User: What surface does this antibody Fv cover on its target, the replication restart protein PriB from Actinobacillus pleuropneumoniae serotype 7?

Target: MNQRKLASNSPIDNCLILSGSVASTVKQSQNPLGVPNYRFWLEHRSIQTEVNLERQAWCKIQVILNGNQFSLITQQIKLGDKIRVYGFIHTHKDYNGLSQLVVHAEHIEFIDQEKPNGTLFPSS

Starting antibody: VH: EVQLVQSGAEVKKPGESLKISCKGSGYTFTDDYIGWVRQMPGKGLEWMGIIDPNSGATRYSPSFQGQVTISADKSITTAYLQWSSLKASDTAMYYCAREISFDGIPFPHWGQGTLVTVSS VL: DIVMTQTPLSSPVTLGQPASISCRSSQSLVDSDGNSLLYWLQQRPGQPPRLLIYEASNRASGVPDRFSGSGAGTDFTLKISRVEAEDVGVYYCMQSRQLPYTFGGGTKVEIK

Predicted complex (target, then binder):
């Protein structure tokens, strides 16, 4: 069985790679320190292998990008886009004390989609 | 339960330095912001500034920029407000308050206040 | 800076009667989601401030339903439907739409 990660000196990993469809518009706001943040929902659907059987996997999770370095890429993210998100998972408590699981994104890639007739459409 | 516990009352002379504290508990200290609010005797509330305890980044009201220093030590879940040289006009009650980052809701939780008296 | 103007400065009220406090901002407090970033605080004598209303109209945890907030944009109202003895204190509006956060001058509610 191939290892999923390179050898590491870190005793604690928190690495997520998740692809899916952008399921909301990108909400831009600023924290009180003047740092922009960008939030959207990502919907993941896939067929995975578990105990040598097919398992349909589905999740909808909020993605947060913090900082000015994301200003350009977030302008390119549109509802329905296929993307791959790299980051870590963190749980926030909201005002009501409810736990909200969030992906803190470090990197985003757009995923091209081909049509059956061989025509390619470049991602935006 | 979320608590913000401030250091005790201070009596100082003009020109002295002072550092008062605000210790947070009952939440992840580094997830949220700590703001500081001044209330001069018999007066209203004045926002002084805010810190992100995780990064140490701060923003100040223009009225307080250069007059105080806001800092935090996340290892002991404590924020600080500091003067290098107190003035009699610094006599006031000082509050810390939490801002919930996820919702962007300022000040659902307040410290009990620290009374600072500066007199010759 | 966004200027917050409260009226009245003092509101003496007969026990059990309503009180109404107005707050006006010099600029719109509406964010990109359409929420008005306006908050009401209560400060009882000798106590720290307490959040009553967030985002113009939502009651904070533990706040009795006799308190209600209304308004949007630049004009806001806090109402106490039946003033009780424990409601004595100073009430402030505050905005978080932009830094610096700014407060209204306060409205003293007292029993006459």
């Amino acid at each position: 069985m191939n290892q999923r990660k390179l050898a590491s000196n870190s005793p604690i990993d928190n690495c997520l790679i998740l692809s899916g469809s952008v399921a909301s518009t990108v909400k831009q706001s600023q924290n009180p320190l003047g740092v922009p943040n960008y939030r959207f929902w990502l919907e993941h659907r896939s067929i995975q292998t578990e105990v040598n059987l097919e398992r349909q996997a589905w999740c909808k999770i909020q993605v947060i990008l913090n900082g000015n370095q994301f200003s350009l890429i977030t302008q390119q993210i549109k509802l329905g886009d296929k993307i791959r998100v790299y980051g870590f998972i963190h749980t926030h408590k909201d005002y009501n004390g409810l736990s909200q699981l969030v992906v803190h994104a470090e990197h985003i890639e757009f995923i091209d989609q081909e049509k059956p007739n061989g025509t390619l459409f470049p991602s935006s | 339960e979320v608590q913000l516990v401030q250091s005790g009352a201070e009596v100082k002379k003009p020109g002295e330095s002072l550092k008062i504290s605000c210790k947070g508990s009952g939440y992840t200290f580094t997830d949220d912001y700590i703001g500081w609010v001044r209330q001069m005797p018999g007066k209203g509330l004045e926002w002084m500034g805010i810190i992100d305890p995780n990064s140490g980044a701060t923003r100040y009201s223009p009225s307080f920029q250069g007059q105080v220093t806001i800092s935090a030590d996340k290892s002991i879940t404590t924020a600080y407000l500091q003067w290098s040289s107190l003035k009699a006009s610094d006599t006031a009650m000082y509050y810390c308050a939490r801002e919930i980052s996820f919702d962007g809701i300022p000040f659902p939780h307040w410290g009990q206040g620290t009374l600072v008296t500066v007199s010759s | 800076d966004i200027v917050m103007t409260q009226t009245p400065l003092s509101s003496p009220v007969t026990l059990g009667q309503p009180a109404s406090i107005s707050c006006r901002s010099s600029q719109s407090l509406v964010d990109s989601d359409g929420n008005s970033l306006l908050y009401w605080l209560q400060q009882r004598p000798g106590q720290p401030p307490r959040l009553l209303i967030y985002e113009a109209s939502n009651r904070a945890s533990g706040v009795p339903d006799r308190f209600s907030g209304s308004g949007a944009g630049t004009d806001f109202t806090l109402k106490i439907s039946r003033v009780e003895a424990e409601d004595v204190g100073v009430y402030y509006c505050m905005q978080s739409r932009q830094l610096p956060y700014t407060f209204g001058g306060g409205t003293k509610v007292e029993i006459k």

Reply: It covers several strands and two loops, one carrying target Pro32 and Leu33, the other target Tyr95. Heavy-chain CDR-H1 and CDR-H2 meet the first loop, while CDR-H3 and part of the light chain meet the second. Numbering is sequential along each chain. All structures and binding outcomes here come from computation rather than measurement.

User: Is heavy-chain S101G/G104Y with light-chain S36N an upgrade?

Reply: Yes, a predicted upgrade, and it becomes the baseline. Heavy-chain Gly104 has no lasting target contact, whereas Tyr104 lies against target Ser29, Gln30, Asn31, Pro32 and Asn37 and hydrogen-bonds to Asn37. Heavy-chain residue 101 only grazes target Arg39 either way, and light-chain residue 36 makes no consistent contact. A ring with a polar tip plausibly suits this largely polar patch, but no substitution can be credited alone.

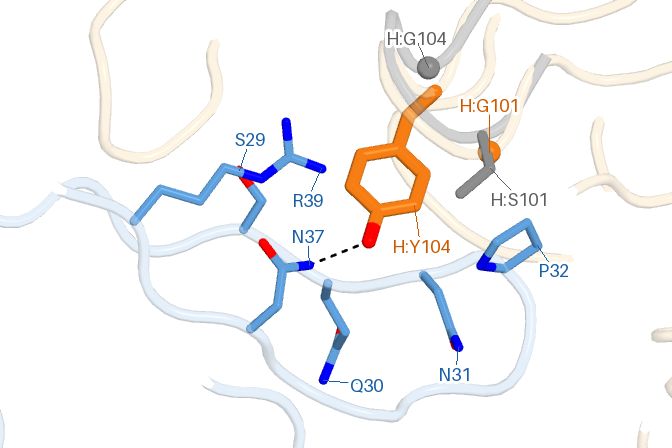
Heavy-chain S101G/G104Y, with old side chains in gray, new ones in orange, and target Ser29 through Pro32, Asn37 and Arg39 in blue. Here and below, any dashes link polar atoms that lie close in one sampled model; the description keeps to bonds found in a majority of the models.

User: After light-chain L99T, does the antibody attach better than before?

Reply: Yes, it is predicted to attach better, so Thr99 joins the baseline. Leucine and threonine both just brush target Pro32. A smaller, more polar side chain may suit this edge of the interface, but the contacts don't explain the gain.

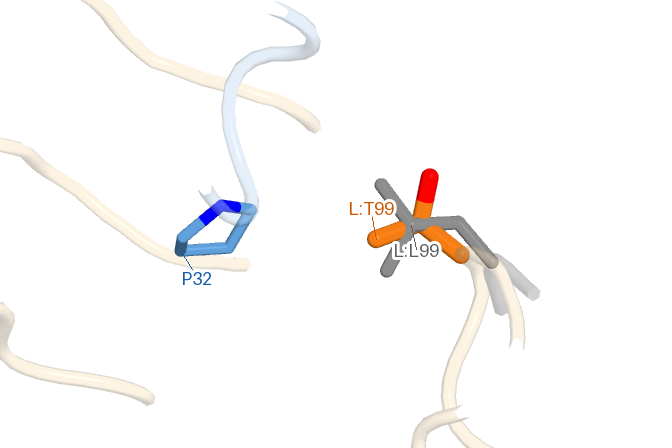
Light-chain L99T beside target Pro32.

User: Does heavy-chain Y33F improve binding?

Reply: No, the prediction is roughly neutral, and Tyr33 stays. Phenylalanine keeps the packing against target Asn31, Pro32 and Leu33 but lacks the hydrogen bond to Asn31. Elsewhere, heavy-chain Tyr104 loses its bond to target Asn37, while heavy-chain Phe102 reaches target Ile64. Either the hydroxyl adds little or these shifts offset its loss.

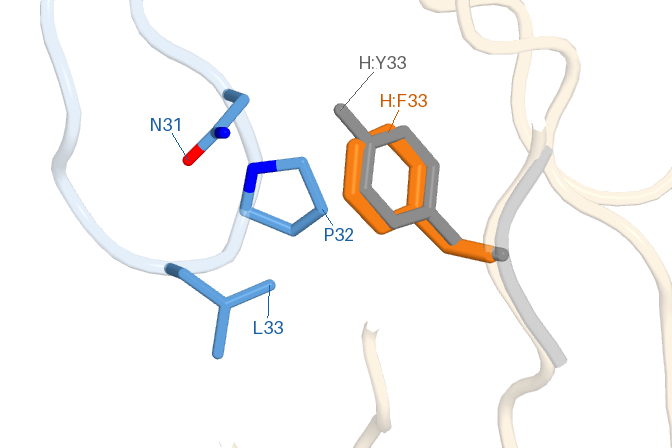
Heavy-chain Y33F with target Asn31, Pro32 and Leu33.

User: Is heavy-chain D103I/P108Q with light-chain Y101I an upgrade?

Reply: No, a large predicted downgrade. In the baseline, heavy-chain Asp103 hydrogen-bonds to the backbone of target Tyr95, heavy-chain Pro108 rests against that tyrosine, and light-chain Tyr101 skims target Pro32. The variant cannot be placed reliably on the target, so its contacts are unknown. Isoleucine's side chain cannot hydrogen-bond, which is one possible cause among the three changes.

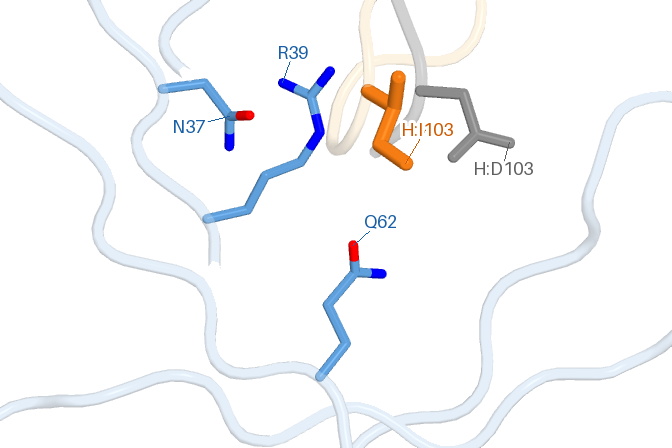
Heavy-chain D103I, with the old binder overlaid on the new pose, near target Asn37, Arg39 and Gln62.

User: With heavy-chain Y33N, does it attach better?

Reply: No, it is expected to attach less well. Asparagine keeps the hydrogen bond to target Asn31 but gives up the ring's packing against Asn31, Pro32 and Leu33. Heavy-chain Asp52 and Arg59 also stop packing against target Leu33. Since phenylalanine is tolerated here, the ring appears to matter more than the hydrogen bond.

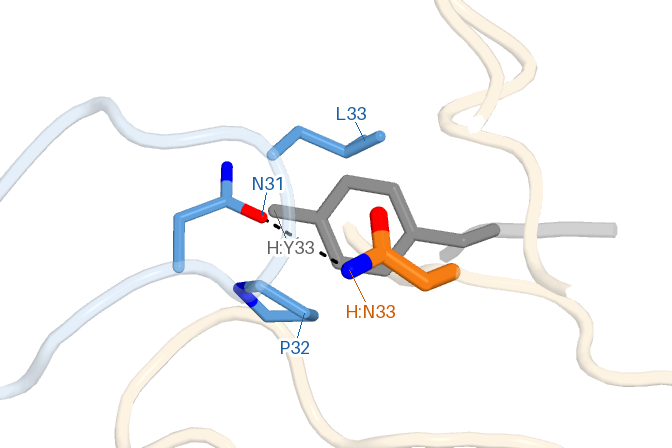
Heavy-chain Y33N with target Asn31, Pro32 and Leu33.

User: Does light-chain Y101F improve binding?

Reply: No, it makes predicted binding worse. Both rings have only marginal contact with target Pro32. Some packing appears elsewhere, but the salt bridge between light-chain Asp33 and target Lys27 disappears. The hydroxyl may help position the antibody's loops, though its direct contacts don't show why it matters.

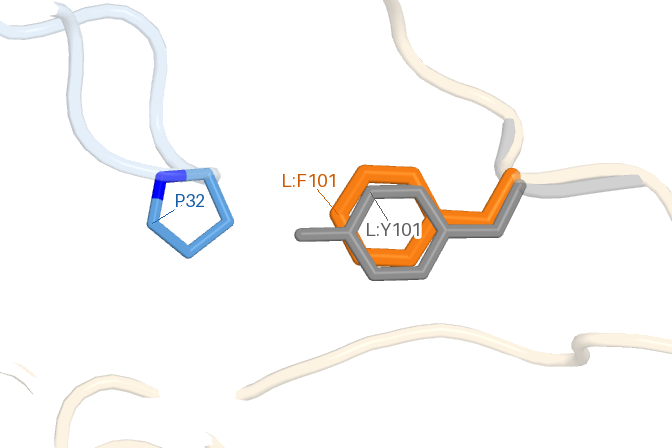
Light-chain Y101F beside target Pro32.

User: Is heavy-chain D32E/E99S/Y104L an upgrade?

Reply: No, it is computed to be a major downgrade. Beforehand, heavy-chain Asp32 has no stable target contact, Glu99 grazes target Pro32, and Tyr104 both packs against the target and hydrogen-bonds to its Asn37. The new pose is too uncertain to read. Leucine lacks tyrosine's flat ring and hydroxyl, but either accompanying substitution could also be responsible.

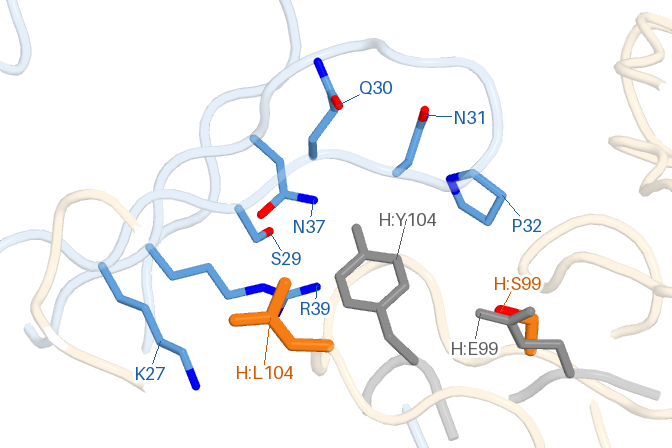
Heavy-chain E99S/Y104L with target Lys27, Ser29 through Pro32, Asn37 and Arg39.

User: Does light-chain T99W make it attach better?

Reply: No, it attaches far less well in the prediction. Tryptophan, like threonine, hardly reaches target Pro32. Heavy-chain Tyr33 and Ala57 lose target Leu33, while heavy-chain Tyr27 and Asp31 pick up target Lys93 and His92, respectively. The bulk may tilt the antibody away from the Leu33 loop, which fits threonine faring best here, ahead of two larger residues.

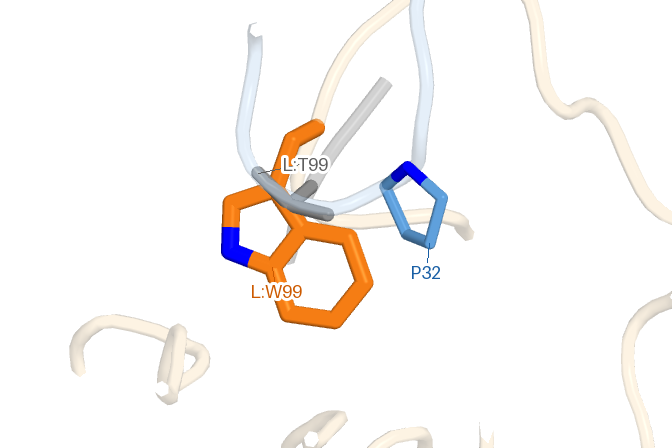
Light-chain T99W beside target Pro32.

User: Does heavy-chain D103R/Y104Q with light-chain S61W improve binding?

Reply: No, modelled binding is much worse. Heavy-chain Arg103 only brushes target Asp94 and loses aspartate's packing and backbone bond with target Tyr95. Heavy-chain Gln104 bonds to the backbone of target Gln30 and touches Asn31, covering less than tyrosine does. Light-chain residue 61 keeps its backbone bond to target Tyr95. A positive charge near target Asp94 looks attractive, but no salt bridge forms. The three effects can't be separated here.

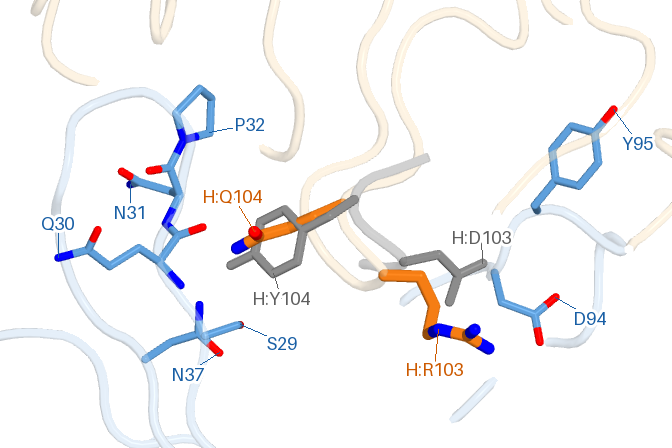
Heavy-chain D103R/Y104Q with target Ser29 through Pro32, Asn37, Asp94 and Tyr95.

User: Is heavy-chain D103W an upgrade?

Reply: No, a steep predicted downgrade. Tryptophan bonds to the backbone of target Lys93 and lies against Lys93, Asp94 and Gln100, but aspartate's hold on target Tyr95 is gone. Heavy-chain Ile100 also loses Tyr95, and heavy-chain Phe102 loses target Asp94 and Gln100. The large ring seems to make its contacts at the expense of the rest of CDR-H3.

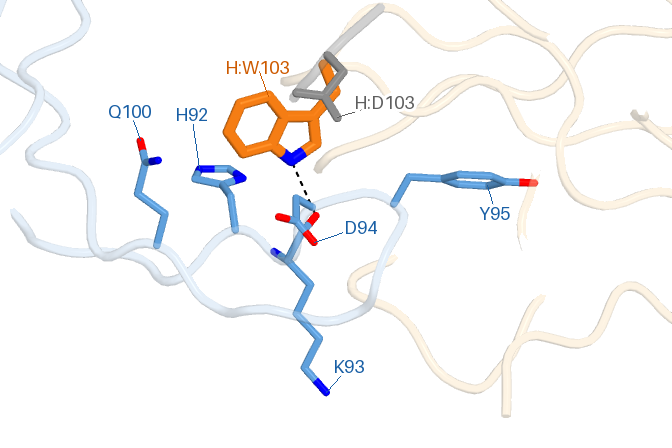
Heavy-chain D103W with target His92 through Tyr95 and Gln100.

User: After heavy-chain F102W, does it attach better?

Reply: Yes, it is predicted to attach better, and Trp102 enters the baseline. It keeps phenylalanine's contacts with target Arg39, His92, Asp94, Gln100 and Val102, along with the bond from its own backbone to Arg39, and adds target Gln62. Heavy-chain Tyr104 gives up its packing against target Asn37. The broader indole ring probably covers this face of the strands more fully.

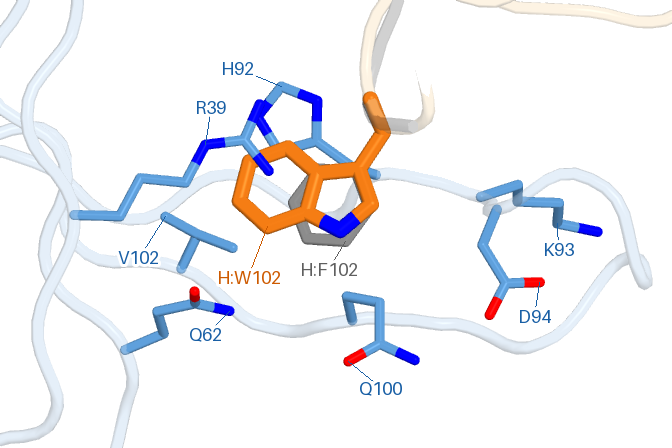
Heavy-chain F102W with target Arg39, Gln62, His92, Asp94, Gln100 and Val102.

User: Does heavy-chain D31Y improve binding?

Reply: No, it weakens predicted binding. Tyrosine still leans on target His90 but loses aspartate's hydrogen bond to it. Nearby, heavy-chain Tyr33 loses both its bond and its packing with target Asn31. A short carboxylate is a natural partner for histidine, and a bulky ring may displace CDR-H1.

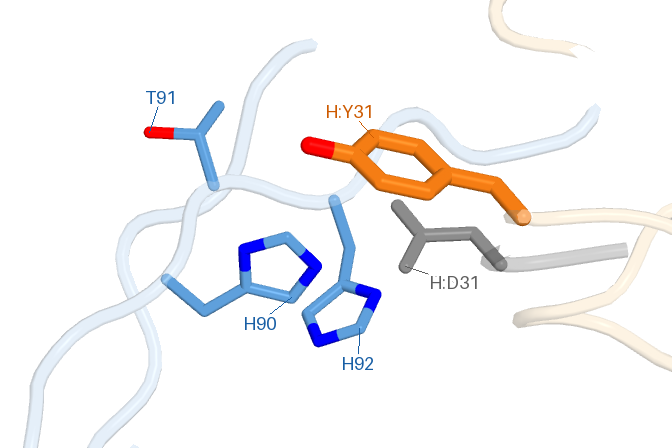
Heavy-chain D31Y with target His90, Thr91 and His92.

User: Is heavy-chain D103M an upgrade?

Reply: No, it is modelled as a large downgrade. Methionine still touches target Asp94 and Tyr95 and removes the like-charge pairing with Asp94, but the bond to the Tyr95 backbone is lost. Heavy-chain Tyr33, Asp52 and Ala57 also let go of target Leu33. Every variant replacing Asp103 fares badly, suggesting that its hydrogen bond and compact shape outweigh any repulsion.

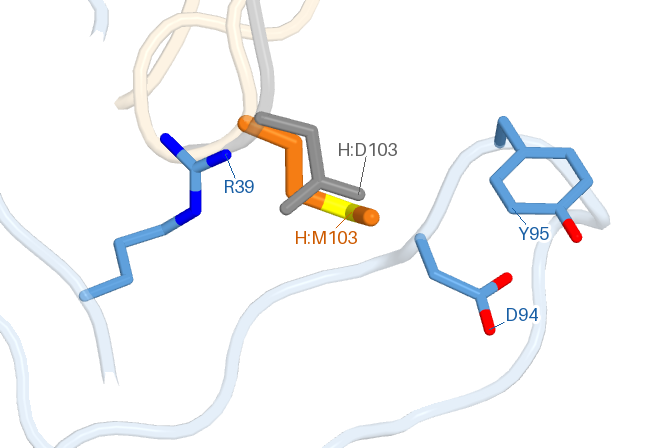
Heavy-chain D103M, with the old binder overlaid on the new pose, near target Arg39, Asp94 and Tyr95.

User: With heavy-chain R59N, does it attach better than before?

Reply: No, it is expected to attach about as before, so Arg59 stays. Both residues hydrogen-bond to the backbone of target Pro32 and sit against Leu33, and light-chain Thr99 gains packing with that proline. Arginine's length and charge seem unnecessary when a shorter polar group makes the same contacts.

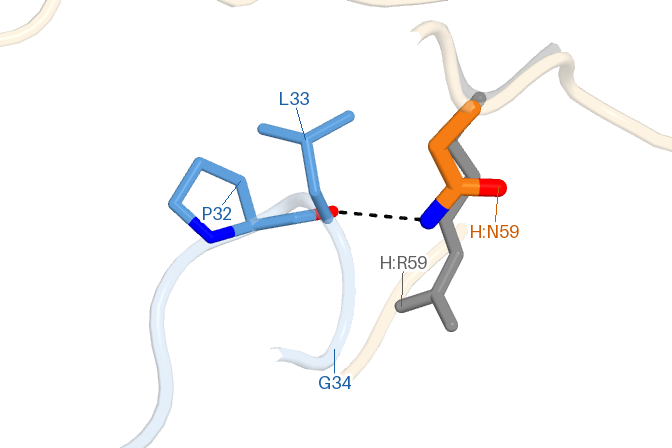
Heavy-chain R59N with target Pro32, Leu33 and Gly34.

User: Does heavy-chain D31Q improve binding?

Reply: No, computed binding gets worse. Glutamine keeps a hydrogen bond to target His90 and adds one to the Thr91 backbone, but no longer packs against His90. Heavy-chain Tyr33 loses target Asn31, and heavy-chain Arg59 loses its bond to target Pro32. As with tyrosine, a longer, uncharged residue here appears to unsettle contacts elsewhere.

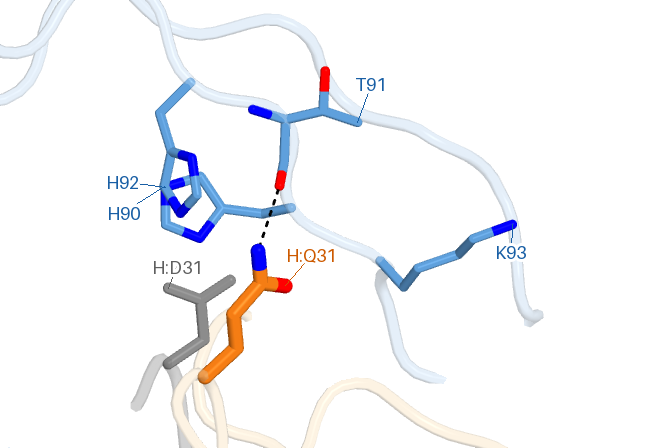
Heavy-chain D31Q with target His90 through Lys93.

User: Is heavy-chain T28Y an upgrade?

Reply: No, more of a predicted sidegrade, and Thr28 stays. Threonine skims target His90, and tyrosine merely skims Thr91 instead. The salt bridge from light-chain Asp33 to target Lys27 drops out with no evident cost, so its loss alone may not explain the light-chain Y101F result.

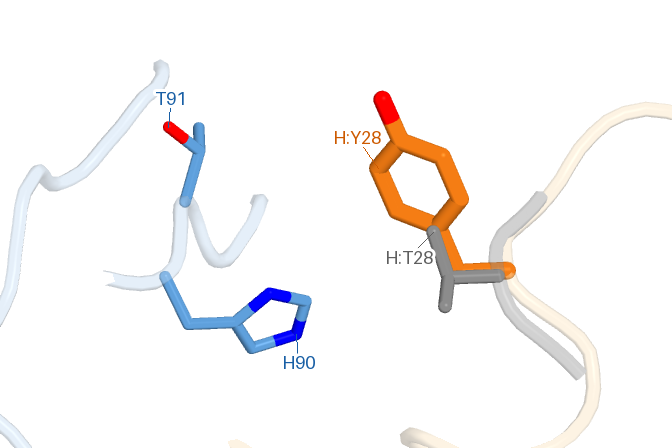
Heavy-chain T28Y with target His90 and Thr91.

User: After heavy-chain E99S, does it attach better?

Reply: No, it is predicted to attach far less well. Glutamate only grazes target Pro32 and serine makes no lasting contact, too small a change to explain the drop. Heavy-chain Tyr33, Asp52 and Ala57 lose target Leu33, while CDR-H1 gains contacts with target His92 and Lys93. Glu99 may support the shape of the binding loops, and its loss could account for much of the heavy-chain D32E/E99S/Y104L result.

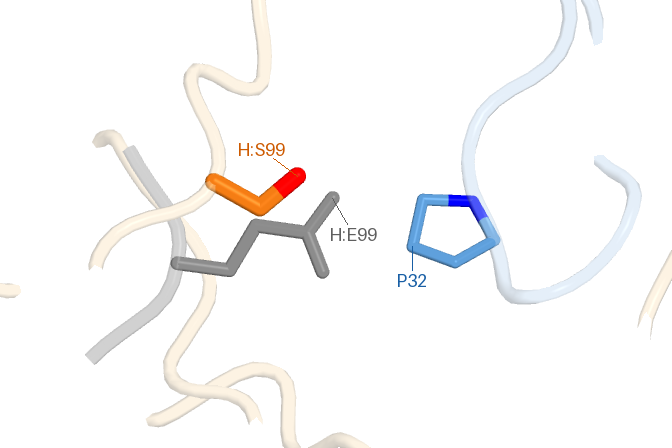
Heavy-chain E99S beside target Pro32.

User: Which design comes out best overall?

Reply: The one carrying heavy-chain S101G/F102W/G104Y and light-chain S36N/L99T. Its predicted binding is far better than the starting antibody's, and its interface is modelled with confidence.

Final antibody: VH: EVQLVQSGAEVKKPGESLKISCKGSGYTFTDDYIGWVRQMPGKGLEWMGIIDPNSGATRYSPSFQGQVTISADKSITTAYLQWSSLKASDTAMYYCAREIGWDYIPFPHWGQGTLVTVSS VL: DIVMTQTPLSSPVTLGQPASISCRSSQSLVDSDGNNLLYWLQQRPGQPPRLLIYEASNRASGVPDRFSGSGAGTDFTLKISRVEAEDVGVYYCMQSRQTPYTFGGGTKVEIK

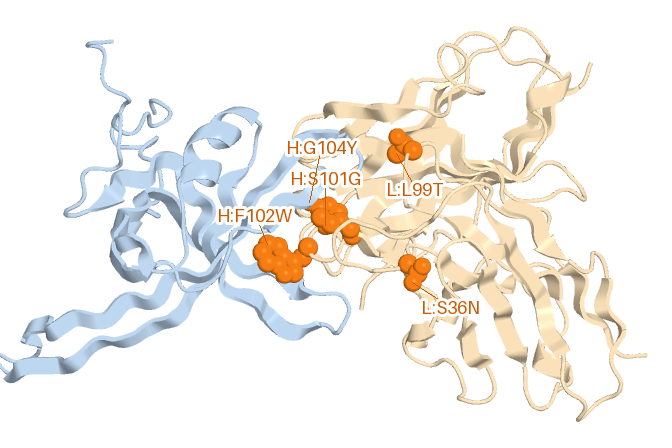
The final complex, with the target pale blue, the antibody pale orange and side chains that differ from the start as orange spheres.

User: What does this target want from a binder?

Reply: The predictions favor aromatic rings at three heavy-chain positions: tryptophan at 102 across the target's strands, tyrosine or phenylalanine at 33 against target Pro32 and Leu33, and probably tyrosine at 104 near target Asn37, though that position is never changed alone. They also favor short hydrogen-bonding aspartates, with heavy-chain Asp31 facing target His90 and heavy-chain Asp103 holding the backbone of target Tyr95.

At the margins, they favor a small residue such as threonine at light-chain 99, and keeping heavy-chain Glu99 and light-chain Tyr101 despite their scant contact. Heavy-chain 28 tolerates tyrosine and 59 tolerates asparagine. They disfavor bulk at light-chain 99, longer neutral residues at heavy-chain 31, and replacing heavy-chain Asp103 to relieve its like-charge pairing. Variants that trade contact with target Leu33 for contact around target Lys93 consistently have weaker predicted binding.